# Nanobody design against a dihydroneopterin aldolase/epimerase domain

The target is a dihydroneopterin aldolase/epimerase domain-containing protein from Alphaproteobacteria.

Target sequence: MQPLARPLPHPLPDAQPRDAGQVVLVVRDLVVTTLIGIYDYEYVKPQRLRLNLELALTADTDRPWTHADLVATASQIVTEGHTNLLECLAERLATALLSDGRAAMALIRLEKLDAFAECEAVGVEIVRAA

Starting nanobody, numbered sequentially along the chain: QVQLQESGGGLVQAGGSLRLSCATSTHLSDFRAVAWFRQAPGKEREFVAVLAIRDGITDYANSVKNRFTISRDNAKNTVYLQMNSLKPEDTAVYYCAALPRGPSPGYTYKSLNWGQGTQVTVSS

A model of the two together, with the target as the first chain:
Amino acid sequence: MQPLARPLPHPLPDAQPRDAGQVVLVVRDLVVTTLIGIYDYEYVKPQRLRLNLELALTADTDRPWTHADLVATASQIVTEGHTNLLECLAERLATALLSDGRAAMALIRLEKLDAFAECEAVGVEIVRAA
Amino acid sequence: QVQLQESGGGLVQAGGSLRLSCATSTHLSDFRAVAWFRQAPGKEREFVAVLAIRDGITDYANSVKNRFTISRDNAKNTVYLQMNSLKPEDTAVYYCAALPRGPSPGYTYKSLNWGQGTQVTVSS
């Protein structure tokens, strides 16, 4: 397992979706403020969450994802209310982004920027297929 | 049903101090946390400070760290916000809010018990 580092462009894993389209929408370092964590103070104190998203688009959809739609949708989901665990939030994002067939795969990295003074960030990364 | 009443606001010169009080209608142990928020005109309500009731953890917005202190008096069912080294940008209505017991999936600030607010004005 590689350590968390500054995001670099890297392709989503190829799982034979070449015919689904090769366009990957990329959102890098989207920072939002949200309620995340299990401690009582985390229910009321907003924390900075950094998102890195890659969304492999399905070809020939009536209304394809755009960067604006992706940023707006991801921001709404991660800020709509408190979440206990980053893994759960990442799964909610994946479900929302993949549910209507407009994307074949998603890479989602979520990082808390305020959790430890010793590190820039701690977080999770998932890759999901529709 | 639970009532929160803020007091102690007023006009103070920059560099001065104020202590806000938040009196609750029930024991403080009925809450998971008590927090202070503030709202300046034309701006969104923002977090200031929180006291987690069971474990005593306190935390603060970066803009007020080392100048504001949250504390409590259990006998009086009251939470305090001591505000030192006040700046004009601290001018706002300050609200007390309490996080109730029980899990709340999808919790938002609408789920807090809110007070009515007290005005703090810091003059230069």
């Amino acid at each position: 397992m590689q350590p968390l580092a500054r995001p670099l462009p890297h392709p989503l894993p190829d799982a034979q979706p070449r015919d689904a389209g090769q366009v990957v929408l990329v959102v890098r370092d989207l920072v939002v403020t949200t309620l995340i964590g299990i401690y009582d103070y985390e229910y009321v104190k907003p924390q900075r969450l950094r998102l890195n998203l890659e969304l492999a688009l399905t070809a020939d959809t009536d209304r394809p994802w755009t960067h604006a739609d992706l940023v707006a949708t991801a921001s709404q989901i991660v800020t709509e209310g408190h979440t206990n665990l980053l893994e759960c939030l990442a799964e909610r994002l994946a479900t929302a982004l993949l549910s209507d067939g407009r994307a074949a795969m998603a890479l989602i990295r979520l990082e808390k920027l305020d959790a430890f003074a010793e590190c820039e960030a701690v977080g999770v990364e998932i890759v999901r297929a529709a | 049903q639970v009532q929160l009443q803020e007091s102690g606001g007023g006009l103070v010169q920059a560099g001065g101090s104020l202590r806000l009080s938040c009196a609750t209608s029930t024991h403080l142990s009925d809450f998971r946390a008590v927090a202070w928020f503030r709202q300046a005109p034309g701006k969104e309500r923002e977090f200031v400070a929180v006291l987690a009731i069971r474990d005593g953890i306190t935390d603060y917005a970066n803009s007020v760290k080392n100048r504001f202190t949250i504390s409590r008096d259990n006998a009086k069912n009251t939470v305090y916000l001591q505000m030192n080294s006040l700046k004009p940008e601290d001018t706002a209505v300050y609200y007390c809010a309490a996080l109730p017991r029980g899990p709340s999936p999808g919790y938002t600030y609408k789920s807090l018990n809110w007070g009515q607010g007290t005005q703090v004005t810091v003059s230069s």

All structures here are computed, and every effect on binding is a judgment drawn from how a predicted interface scores, not a measurement.

## CDR3 and its surroundings

The first variant is Y107G, in CDR3. The binder's Y107 packs against target Y43 and H82, and its backbone hydrogen-bonds to that of H82. The prediction shows essentially no change. G107 only grazes target E80, G81 and H82, so the tyrosine's contacts seem dispensable in this background. The starting sequence remains the working design.

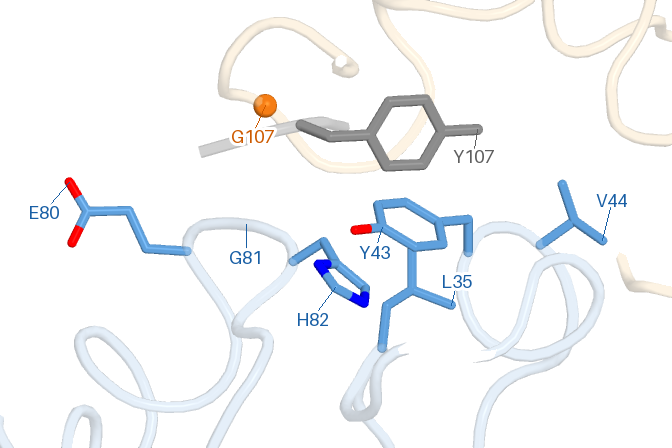
Y107G near target L35, Y43, V44 and E80 to H82, with the old side chain in gray, the new one in orange and target residues in blue. In every panel, a dashed line is a polar contact in that particular model; the text follows the consensus of the predictions, so the two can differ.

A52L enlarges a CDR2 alanine that lightly brushes target D40. This variant comes out far behind in the prediction and is dropped. It has no reliably placed complex, so its contacts cannot be read. There may be too little room for leucine beside the helix carrying target D40 and Y41.

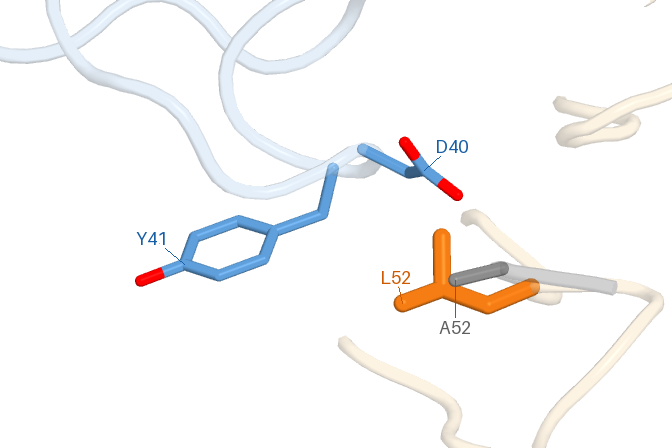
A52L beside target D40 and Y41.

G102N replaces a CDR3 glycine that has no lasting contact with the target. It is predicted to strengthen binding and becomes the working design. N102 makes no steady contact either, but binder Y107 gains a hydrogen bond to the backbone of target Y43, while binder I57 loses its packing on target Y41. Asparagine is less flexible than glycine and may help indirectly by settling the loop.

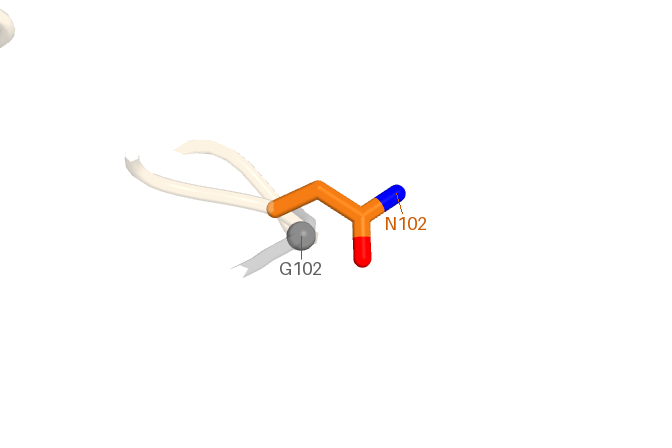
G102N, with no target residue near enough to draw.

L112V shortens a CDR3 leucine that rests against target V44. Predicted binding weakens sharply, and L112 stays. The modelled complex is too uncertain to show new contacts. Valine is shorter and branches closer to the backbone, so it may fail to reach V44 or to support the base of the loop.

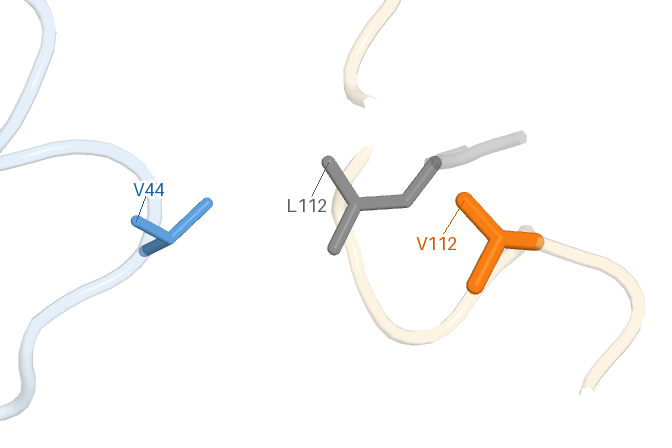
L112V next to target V44.

The next variant combines V34M in CDR1 with S104P and Y109L in CDR3. Neither V34 nor S104 touches the target consistently, whereas Y109 packs on target L35 and V44 and hydrogen-bonds to the V44 backbone. The combination comes out ahead in the prediction, and all three mutations enter the working design. L109 keeps the packing without the hydrogen bond, and M34 and P104 remain out of steady contact. Leucine suits this hydrophobic patch and proline may stiffen CDR3, but the gain cannot be assigned to any one mutation.

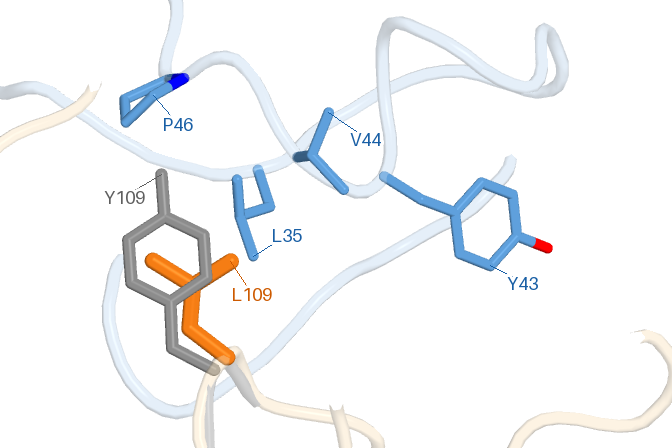
Y109L among target L35, Y43, V44 and P46.

## The face against the target's D40 to V44 helix

L99Y puts an aromatic ring at a CDR3 position where leucine packs on target D40 and Y43. The variant falls far behind in the prediction and is discarded. Y99 lies against target Y43 and V44, and the interface rearranges around it. Binder F47, P103 and Y107 lose their packing on target V44, Y43 and L35, respectively. Binder A52 now presses on target D40 and Y41, and binder D55 comes close to the like-charged D40. The larger ring probably shifts the binder into a poorer fit.

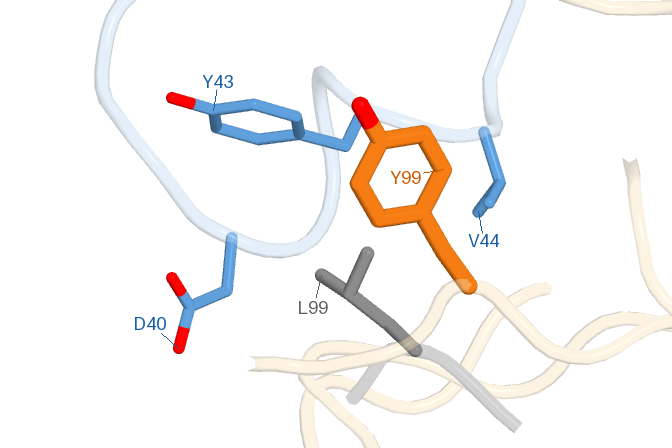
L99Y with target D40, Y43 and V44.

V50L and L99P are tested together. In CDR2, V50 sits against target Y41 and V44, while L99 meets target D40 and Y43. The pair is predicted to weaken binding greatly, and neither is kept. No dependable binding geometry emerges. Leucine could crowd the helix and proline could distort CDR3, but their effects cannot be separated.

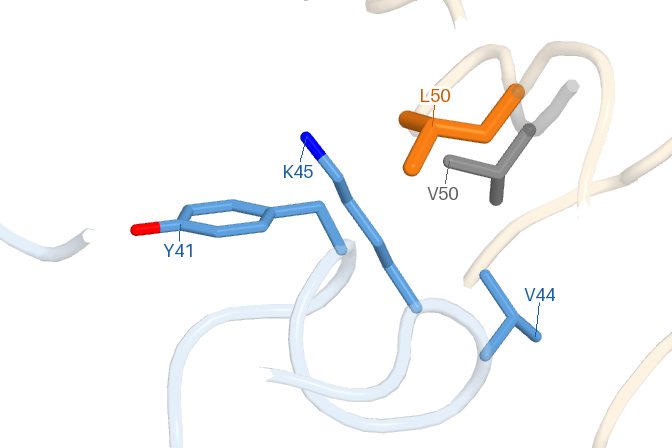
V50L facing target Y41, V44 and K45.

R32N removes the positive charge from a CDR1 residue that packs on target D40 and Y43 and forms a salt bridge with D40. It comes out about level in the prediction, so the working design keeps R32. N32 still packs on D40 but gives up the salt bridge and the Y43 contact. A neutral polar side chain appears to be enough here.

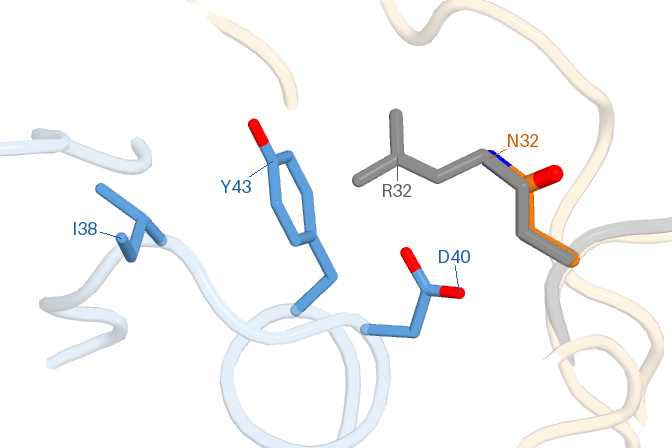
R32N near target I38, D40 and Y43.

Another variant joins R32K, D59L and Y107W. R32 pairs with target D40 and touches Y43, and D59 in CDR2 forms a salt bridge with target K45. Y107 by now packs on target L35, Y43 and H82 and hydrogen-bonds to the backbones of Y43 and H82. Together the mutations land far behind in the prediction, and none is retained.

K32 preserves the arginine's contacts, and W107 preserves the tyrosine's except for L35. L59 loses K45 and packs on target Y41 instead, while binder L99 picks up target V44. The lost salt bridge is a plausible cause, since leucine cannot complement a lysine's charge, but D59L is not tested alone.

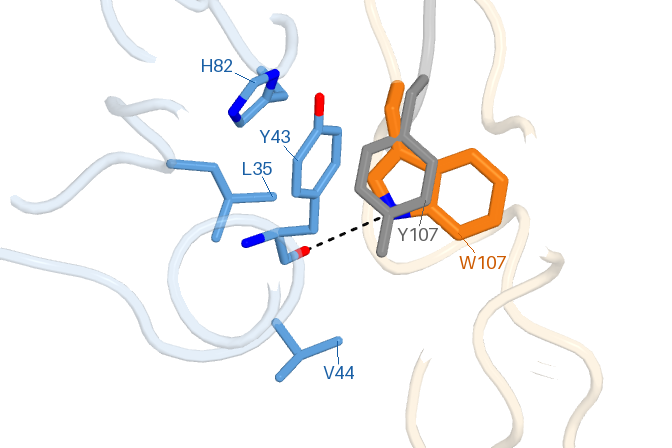
Y107W among target L35, Y43, V44 and H82.

G56D adds a negative side chain at a CDR2 position with no stable target contact. The mutation is predicted to weaken binding and is left out. D56 also stays clear of the target, so contacts do not explain the result. The turn may need glycine's flexibility, or may tolerate a second acid beside binder D55 poorly.

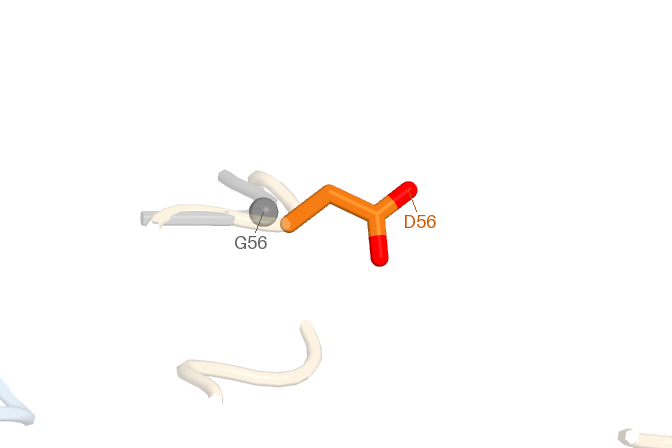
G56D, with no target residue within drawing range.

V50A, L99I and Y107S alter three contact residues at once. V50 packs on target Y41 and V44, L99 on D40 and Y43, and Y107 on L35, Y43 and H82. The prediction puts this variant far behind, and the working design is unchanged. The binder has no trustworthy placement. Since Y107G was tolerated earlier, lost packing at 50 or altered branching at 99 may matter more, although the background has changed since then.

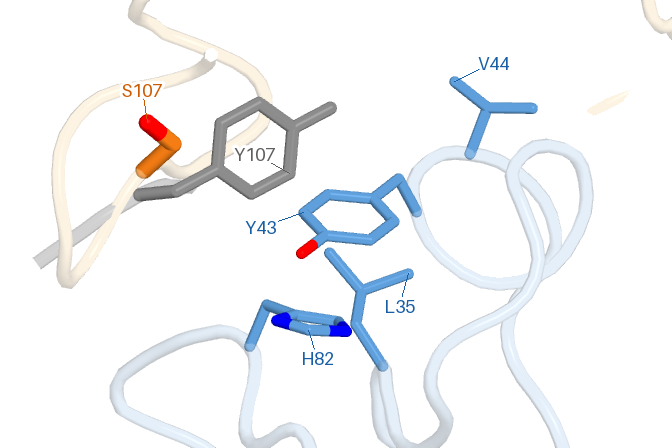
Y107S, laid onto the working design's pose, with target L35, Y43, V44 and H82.

R32G strips away the side chain that pairs with target D40 and leans on Y43. It comes out behind in the prediction, so R32 stays. G32 makes only glancing contact with D40. Because asparagine was tolerated without a salt bridge, the cost more likely comes from lost packing on D40 or a looser CDR1 than from lost charge.

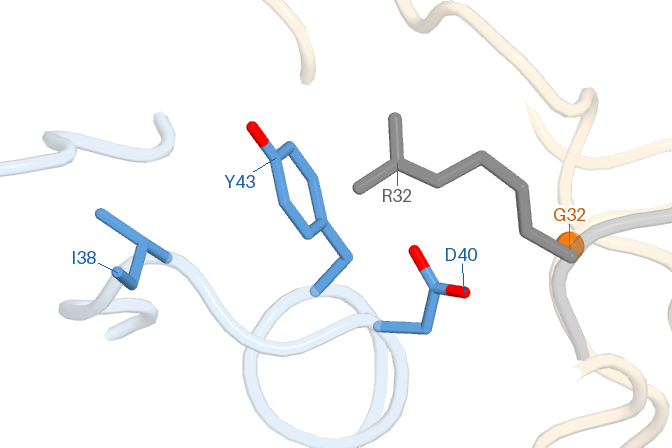
R32G near target I38, D40 and Y43.

A35N enlarges a CDR1 alanine that only skims target V44 in the working design. Weaker binding is predicted, and the mutation is set aside. N35 packs on V44, while binder Y107 loses contact with target L35. A polar amide is probably a poor partner for valine's hydrophobic surface, even though it makes closer contact.

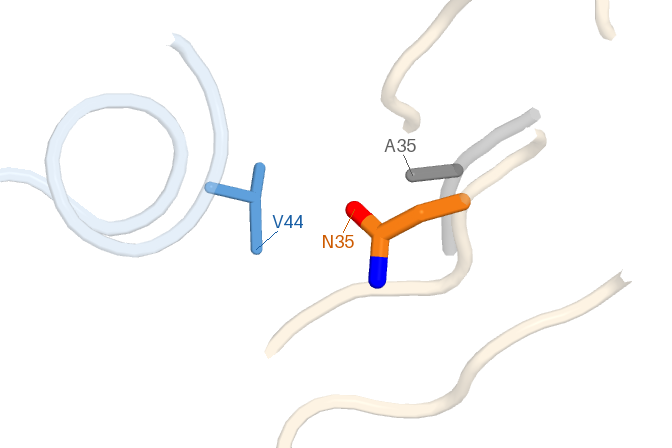
A35N against target V44.

## In and around CDR3, CDR2 and CDR1

P100G and S111H change two CDR3 residues, neither in sustained contact with the target. The pair is predicted to strengthen binding, and both join the working design. G100 and H111 have no steady contacts either, so the interface offers no direct explanation. A change in the loop's preferred shape is possible, and either mutation could be responsible.

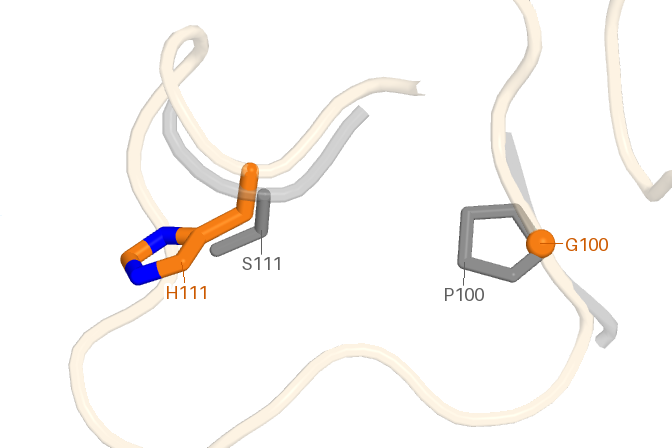
P100G and S111H, with no target residue close enough to show.

I53L swaps isomers at a CDR2 position that does not regularly touch the target. Predicted binding is about the same, and I53 is kept. L53 likewise stays off the target. A hydrogen bond from the backbone of binder Y60 to target K45 disappears, apparently at little cost.

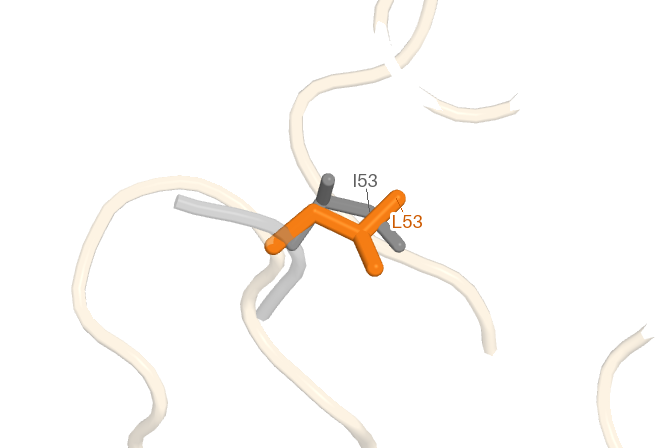
I53L, with no target residue nearby to draw.

R32V, L99T and P103E come as one variant. In the working design, R32 forms its salt bridge with target D40, and R32, L99 and the CDR3 residue P103 all pack on target Y43. The variant comes out far behind in the prediction and is not adopted.

V32 packs only on D40, T99 moves to target V44, and E103 has no steady contact. Binder A33 and A35 gain packing on V44 as binder F47 loses it. The bond from binder Y60 to target K45 is lost, and binder D55 approaches target D40. Uncovering Y43 and bringing like charges together may explain the drop, though no single mutation can be blamed.

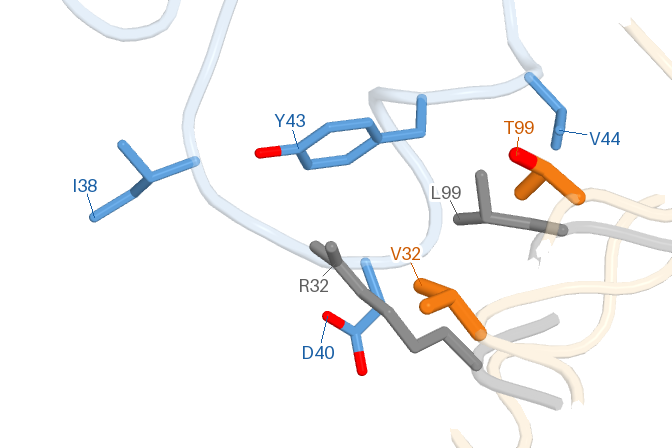
R32V and L99T with target I38, D40, Y43 and V44.

## The complete interface

The best design carries V34M, P100G, G102N, S104P, Y109L and S111H. It comes out far ahead of the starting nanobody in the prediction, with a confidently modelled interface.

Final sequence: QVQLQESGGGLVQAGGSLRLSCATSTHLSDFRAMAWFRQAPGKEREFVAVLAIRDGITDYANSVKNRFTISRDNAKNTVYLQMNSLKPEDTAVYYCAALGRNPPPGYTLKHLNWGQGTQVTVSS

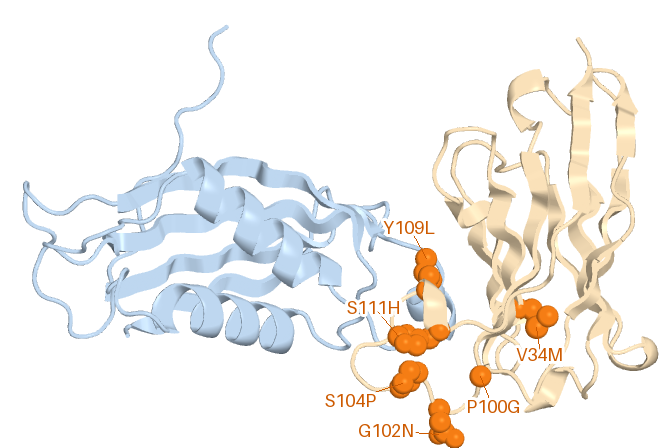
The final complex, with the target in pale blue, the binder in pale orange and side chains that differ from the start as orange spheres.

The predictions favor a close, largely hydrophobic fit around target Y41, Y43 and V44. Binder F37, F47, V50 and L109 surround V44, with L109 also reaching target L35 and F47 reaching K45 and P46. Binder V50 and I57 cover Y41, while L99, P103 and Y107 cover Y43. Y107 also meets target H82, although its ring was dispensable in the starting design.

Around this patch, the predictions favor arginine or asparagine at binder position 32, facing target D40, and probably an acid at 59, facing target K45. They favor keeping alanine at 35 and 52, glycine at 56, and leucine at 99 and 112. Every improved variant includes CDR3 mutations outside steady contact, which suggests that loop shape matters too.

The changes to avoid, as modelled, are added bulk at 52 or 99, an amide at 35, glycine at 32, aspartate at 56 and valine at 112. Shifts that bring binder D55 toward target D40 and pull binder F47 off target V44 also accompany large predicted losses.